User: The target is a YecA family protein from Pseudomonadota.

Target sequence: MDLSKPLSDDEFDELDQFLISDATPEECMDISMLDGFLTALVVGPNMLMPSHWLPAIYGETEADPMAWESAEQAQHILGLILRHMNDIAWRLRESPDDYEPVTYEHEHEEKAVTIIDEWCVGFMKGVQIDAKAWAPLFESDDEKAFLLPIILYGTEGGWKELDSKPELADKHEQFAESLAGCVLEIQEYWLPQRKTAMTLRREEPKIGRNEQCPCGSGKKFKKCCGDLTKLH

Starting nanobody, numbered sequentially along the chain: DVQLVESGGGLVQAGGSLRLSCAASGFLSKIRVLYWGRQAPGKGREWVSFITSVSGYTAYASSVKGRFTISRDNAKNTLYLQMNNLKPEDTALYYCAKIKRKRSPGPDSWGQGTQVTVSS

Predicted structure:
């Protein structure tokens, strides 16, 4: 599968429908929550392996497991998720003016009402995967403002604020419109740290001692996990 | 594919009340944003109310705010619309649906709906 190819509209609808199907647990993320979740992983302080975050998407419990039809279905869905994640990363880097969160909307009296709650919850779930590493942004006097709509719409504390303060609810469309800009600012905040982490990884012992890829494929590292054309 | 089926419509006098139900064939909780819409005779489709699953946030069209209440019971896989102080202008075919993604192509998917008729 070409992981650099963005999802077609049909493929995006396929993923959307799968996430809410009977095959997934009740707590599985919907498409908007998934987009927010993946966005947090893309812009956050560290590059995390899929094994660390994939289970959070499905929300499996012992009482409510995934019902995969086959290993092939599981790999197909993973491919759709990774391609979407790569598309988010590409747009934020190469076409930031076109970047837009996947949210819901409804027209009301010729105006759109944008629903960002699911997206913001998803973003906060992404933050929680690596919460300790995110702490500096949350503790920043100036830059924590980039988190405001995400915290307000993505946490129980934020929901209580919205319920108790009508003047905040009146600003809903301002918060919704600001969401893409907030993501870009958060990306800029972490970018120096992500570049530093990449440099330190290159100074670690090279995999070339045995020349096999650590994923266990049996391929040389350069032709498997070390192929930079398959990253984001 | 979750199917949504509306019920509870009928004939009622102005000032009266009705409670509409929208039954889901699968997990209602997986449909994160649900809404009630309506279509009056000879008119276009009109949004009435929506509810989110995660925060429980509700919103209402100005024409029904304070009179209608949307709720969901995920255990019963049912979305409700409680309609109080009904007016003749509330006469319409009422339906439930999931809200589309922003800029999603194609038309909304509506069920058959349930008729509400308010006599003066």
């Amino acid at each position: 599968m070409d992981l650099s190819k963005p999802l077609s509209d049909d493929e995006f609808d396929e993923l959307d429908q799968f996430l809410i199907s009977d095959a997934t647990p009740e707590e599985c993320m919907d498409i908007s929550m998934l987009d927010g979740f993946l966005t947090a992983l893309v812009v956050g302080p560290n590059m995390l392996m899929p094994s660390h975050w994939l289970p959070a998407i499905y929300g499996e419990t012992e009482a409510d497991p995934m019902a995969w039809e086959s290993a092939e279905q599981a790999q197909h869905i993973l491919g759709l998720i990774l391609r979407h994640m790569n598309d988010i990363a590409w747009r934020l880097r190469e076409s930031p003016d076109d970047y837009e969160p996947v949210t819901y909307e409804h027209e009301h009296e010729e105006k759109a009402v944008t629903i960002i709650d699911e997206w913001c919850v998803g973003f906060m779930k992404g933050v929680q995967i690596d919460a300790k590493a995110w702490a500096p942004l949350f503790e920043s006097d100036d830059e924590k403002a980039f988190l405001l709509p995400i915290i307000l719409y993505g946490t129980e504390g934020g929901w209580k604020e919205l319920d108790s303060k009508p003047e905040l609810a009146d600003k809903h469309e301002q918060f919704a419109e600001s969401l893409a800009g907030c993501v870009l600012e958060i990306q800029e905040y972490w970018l120096p740290q992500r570049k530093t982490a990449m440099t330190l990884r290159r100074e670690e012992p090279k995999i070339g001692r045995n020349e096999q890829c650590p994923c266990g494929s049996g391929k040389k590292f350069k032709k498997c996990c070390g192929d930079l054309t398959k990253l984001h | 594919d979750v199917q949504l089926v509306e019920s509870g419509g009928g004939l009622v006098q102005a000032g009266g009340s009705l409670r509409l139900s929208c039954a889901a064939s699968g997990f209602l909780s997986k449909i994160r944003v649900l809404y009630w819409g309506r279509q009056a005779p000879g008119k276009g489709r009109e949004w009435v109310s929506f509810i989110t699953s995660v925060s429980g946030y509700t919103a209402y069209a100005s024409s029904v705010k304070g009179r209608f209440t949307i709720s969901r019971d995920n255990a019963k896989n049912t979305l409700y619309l409680q309609m109080n102080n009904l007016k003749p202008e509330d006469t319409a075919l009422y339906y439930c649906a999931k809200i589309k993604r922003k800029r999603s192509p194609g038309p909304d998917s509506w069920g058959q709906g349930t008729q509400v008729t308010v006599s003066s």

Expert: Every structure and outcome here comes from a computed prediction of the interface, not from measurement.

User: What does P105→S in the binder's CDR3 do?

Expert: The starting design cannot be placed reliably on the target, so P105 has no assignable contacts. Predicted binding is about the same with serine. The placement remains uncertain, leaving nothing to interpret, and the start stays the running best.

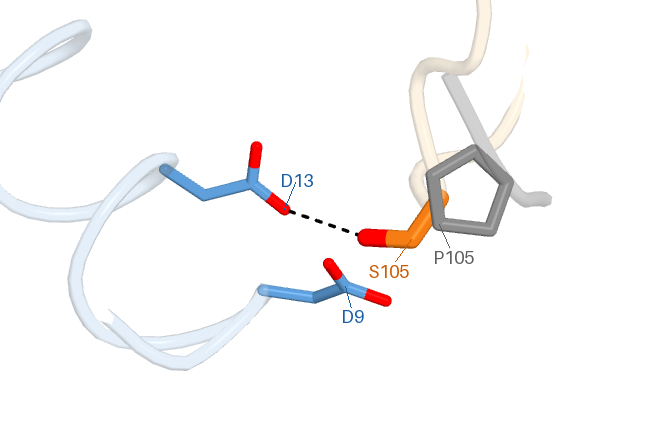
P105→S near target D9 and D13, with the old side chain gray, the new one orange and target residues blue. Each close-up shows one of several predicted models, with close polar atoms joined by dashes; a bond that most other predictions lack is treated as absent in the text.

User: And I99→P, also in CDR3?

Expert: I99 likewise has no reliable contacts. This variant is predicted to bind better and becomes the running best. The binder now has a defined position, with P99 against target Y104 and I115. Proline restricts the backbone, so it may hold CDR3 in a shape that fits this hydrophobic patch.

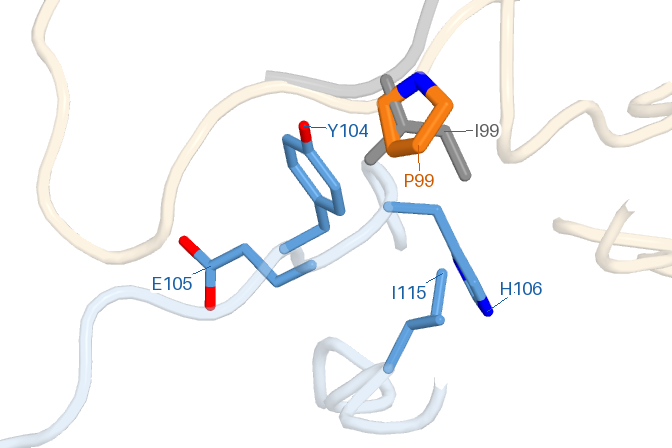
I99→P with target Y104, E105, H106 and I115.

User: Next is Y35→H + R101→K. How does that fare?

Expert: Y35 in CDR1 rests on target H106. R101 in CDR3 lies against target F12 and I31 and forms salt bridges with D13 and D16. Predicted binding is far weaker, and neither substitution is kept. The binder no longer settles into a reliable position. Lysine preserves the charge, so arginine's shape or tyrosine's larger ring may be what is missed, but this round cannot separate them.

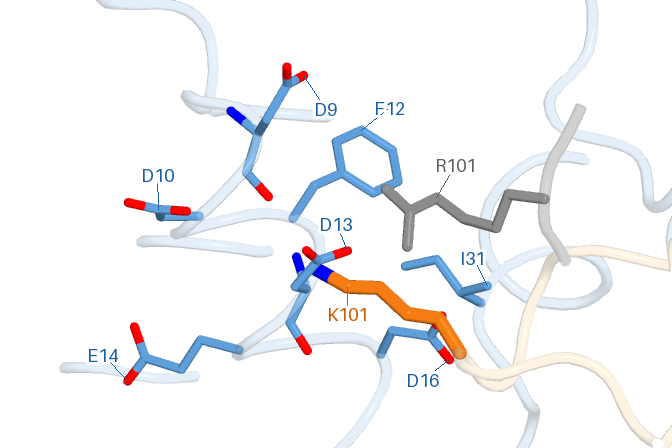
R101→K laid onto the earlier pose, near target F12, D13, D16 and I31.

User: What about V54→I + Y57→F in CDR2?

Expert: V54 only grazes target M33, E118, V121 and W159, while Y57 leans on target L162. The pair is predicted to be tolerated, with no gain, so the running best stands. I54 now sits against target V121 and W159, and F57 against target D117, Y153 and L162. Extra nonpolar contact here apparently adds little.

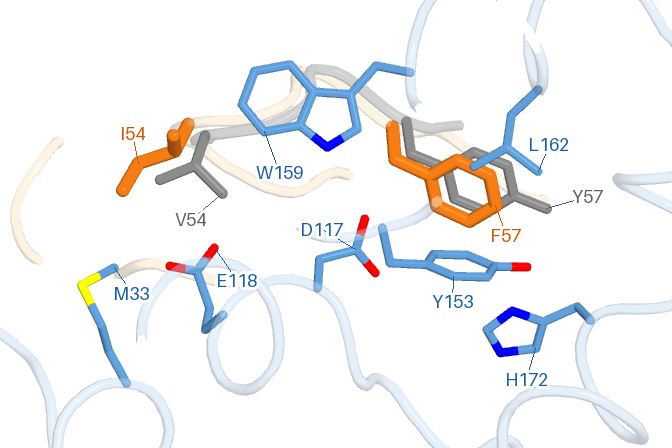
V54→I + Y57→F with target M33, D117, E118, Y153, W159 and L162.

User: What happens with R103→G?

Expert: R103 in CDR3 lies along target E100 and forms a salt bridge with it. Predicted binding hardly changes, and R103 stays. Glycine just brushes target E105, while binder Y57 loses its contact with target L162 and binder K102 its hydrogen bond to target T114. The salt bridge seems dispensable, perhaps because water competes for both charges.

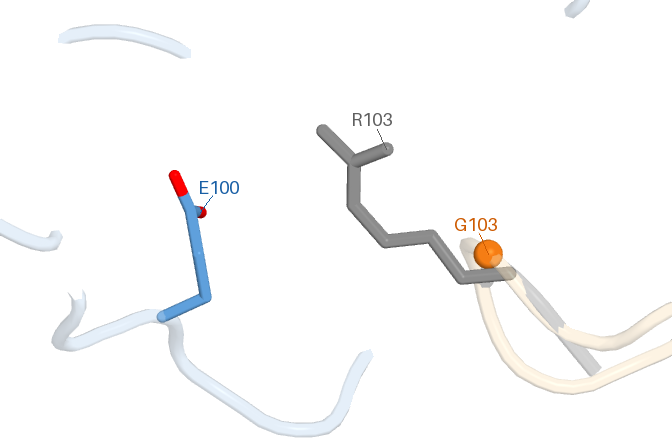
R103→G beside target E100.

User: And S55→M?

Expert: S55 in CDR2 touches target W159. Methionine is predicted to bind about equally well and is not carried forward. It meets the same tryptophan, so the longer side chain finds no new partner.

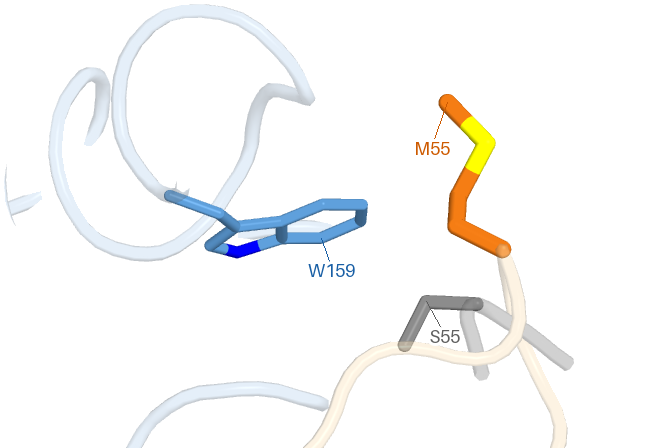
S55→M beside target W159, with the old binder laid onto the new pose.

User: How does R101→G fare?

Expert: This is the arginine that covers target F12 and I31 and pairs with D13 and D16. The substitution is predicted to be severely damaging, so R101 stays. The variant has no dependable placement. Glycine removes both bulk and charge and loosens the backbone, any of which could be responsible.

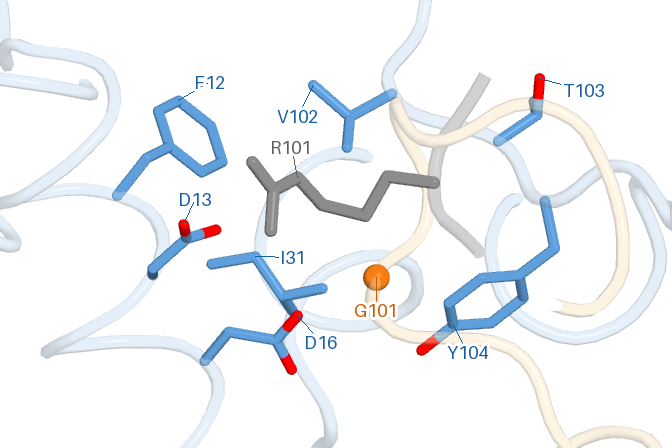
R101→G laid onto the earlier pose, near target F12, D13, D16 and I31.

User: What about R101→F?

Expert: The same nonpolar contacts and salt bridges are at stake. This time predicted binding holds level, leaving the running best unchanged. F101 nestles among target F12, D16, I31, V102 and Y104. Binder R103 gives up its packing on target E100, meeting F12 and forming a salt bridge with D9. Binder P99 loses target I115, and binder K102 its hydrogen bond to target T114. Since phenylalanine serves where glycine does not, a large, flat side chain probably matters more than charge, though R103 may compensate.

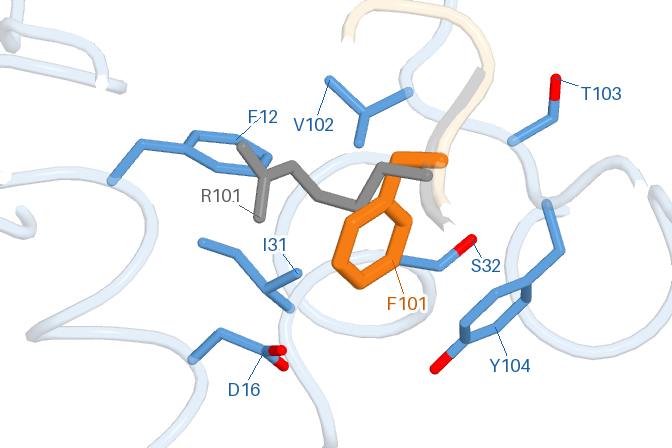
R101→F with target F12, D16, I31, V102 and Y104.

User: What does Y57→R do?

Expert: In the running best, Y57 of CDR2 rests on target L162. The variant is predicted to bind far better and takes over as the running best. R57 lies against target D117 and Y153 and forms a salt bridge with D117, while the backbone of binder G44 gains a hydrogen bond to target E109. Phenylalanine, tried alongside I54, also reaches D117 and Y153 without benefit, so the charge pairing is the likely reason.

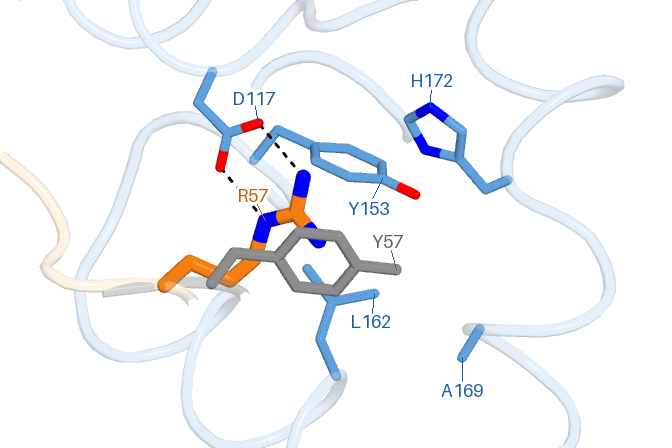
Y57→R with target D117, Y153 and L162.

User: And P107→Y?

Expert: P107 in CDR3 makes only glancing contact with target E107. Tyrosine is predicted to be tolerated, without advantage, and is not kept. It scarcely reaches E107 either. Binder V54 gains contact with target W159 and binder S55 a hydrogen bond to target D117, but binder G44 and F50 lose target E109 and I115, respectively. These shifts may cancel out.

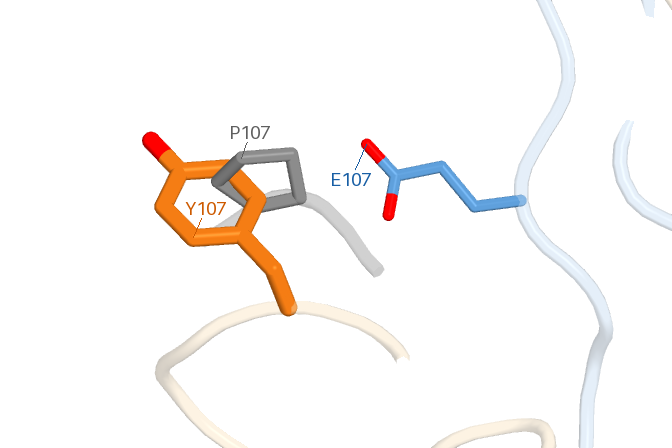
P107→Y beside target E107.

User: What comes of K30→F + R57→Y?

Expert: K30 in CDR1 lies against target I20 and E26, with hydrogen bonds to the backbone of S21 and T24 and to the T24 side chain. R57 engages target D117 and Y153. Predicted binding is far weaker, and the running best stands. No reliable placement remains. Reverting to Y57 presumably costs something, but the earlier design with P99 and Y57 is well placed and differs only at position 30. That implicates phenylalanine, which cannot donate lysine's hydrogen bonds to this target loop.

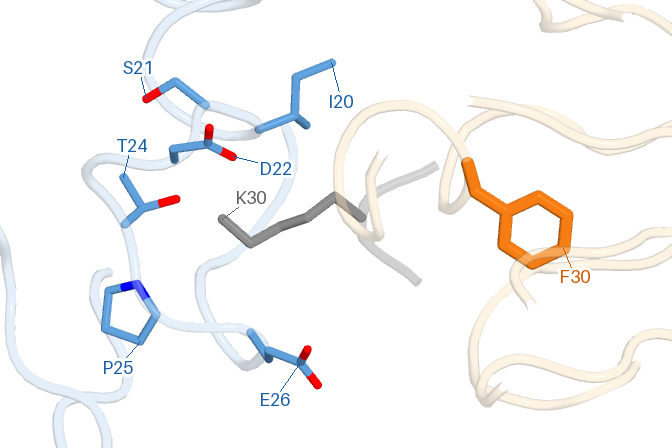
K30→F laid onto the earlier pose, near target I20, S21, T24 and E26.

User: How about K100→R + K102→E in CDR3?

Expert: Both lysines touch target E105. K100 pairs backbone to backbone with target E105, and K102 does so with target T103 while also hydrogen bonding to T114. The variant is predicted to bind worse and is dropped. Both backbone pairings survive, R100 adds a salt bridge with target E105, and binder V33 meets target E118. However, E102 trades the bond to target T114 for one to T103 and sits close to target E100. Repulsion between these acids plausibly outweighs the gains, though neither substitution is tested alone.

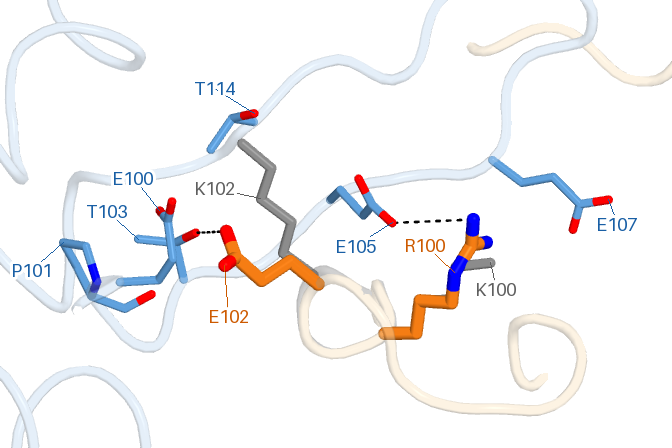
K100→R + K102→E with target E100, T103, E105 and T114.

User: What about S53→G + G106→Q?

Expert: S53 in CDR2 skims target E118, and G106 in CDR3 has no consistent partner. The pair is predicted to be advantageous and gives the new running best. The G53 backbone hydrogen bonds to target E118, while Q106 only brushes target D13. Binder V33 and V54 gain contact with target E118 and W159, respectively, and binder K98 forms a salt bridge with target D16. Binder G44 loses target E109, and binder P99 loses target H106 and I115. Glycine may let CDR2 approach more closely, but the credit belongs to the pair.

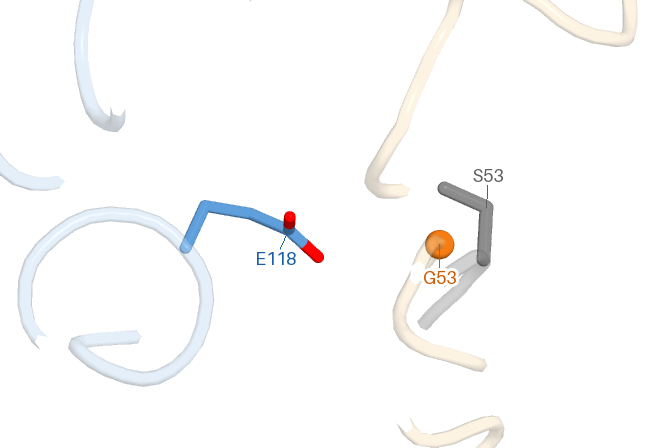
S53→G beside target E118.

User: What does P105→S do in this background?

Expert: P105 now lightly touches target D9. Predicted binding is essentially unchanged, so proline stays. S105 hydrogen bonds to D9, but binder R101 loses contact with target I31, which may offset the gain.

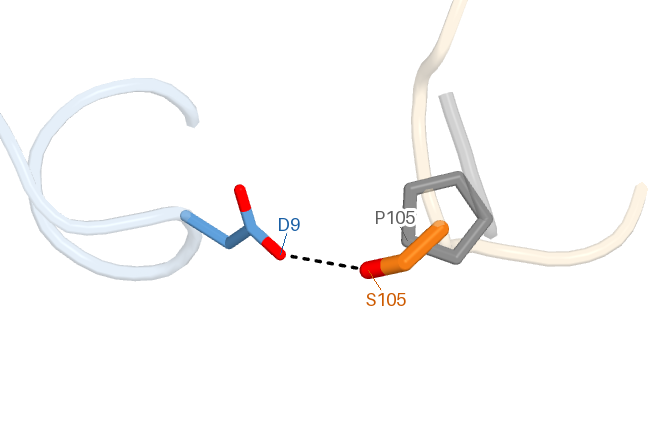
P105→S beside target D9.

User: Which design is best overall, and what does this target want from a binder?

Expert: The best carries S53→G + Y57→R + I99→P + G106→Q. It has a confidently modelled interface and is predicted to bind far better than the start.

Its sequence: DVQLVESGGGLVQAGGSLRLSCAASGFLSKIRVLYWGRQAPGKGREWVSFITGVSGRTAYASSVKGRFTISRDNAKNTLYLQMNNLKPEDTALYYCAKPKRKRSPQPDSWGQGTQVTVSS

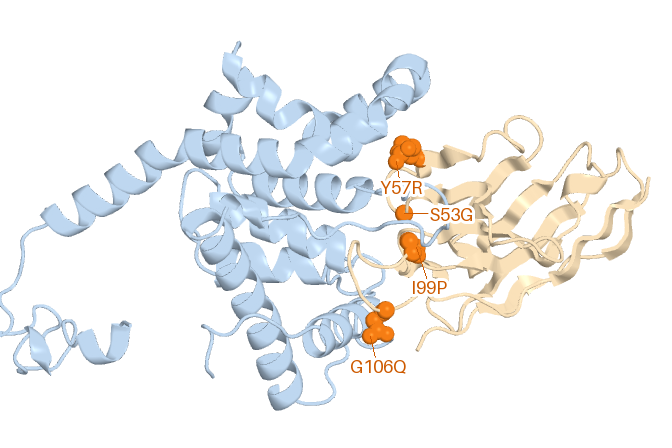
The final complex, with the target pale blue, the binder pale orange and side chains that differ from the start as orange spheres.

The predictions favor well-placed positive side chains against this acidic surface: arginine at binder position 57 to pair with target D117, and lysine at 30 to hydrogen bond with the target loop at S21 and T24. In CDR3 they favor proline at 99 against target Y104, and a large, flat side chain at 101, arginine or phenylalanine, over target F12 and I31. G53 and Q106 are favored together.

In the model, binder K100 and K102 also pair with the target backbone at E105 and T103, while binder Y35, W47 and F50 surround target H106, although their individual contributions are untested.

The predictions argue against glycine at 101, phenylalanine at 30, H35 combined with K101, and probably an acid at 102 near target E100. Extra hydrophobic bulk at binder positions 54, 55 or 107 brings no predicted gain, and the substitutions tried at 103 and 105 make little difference.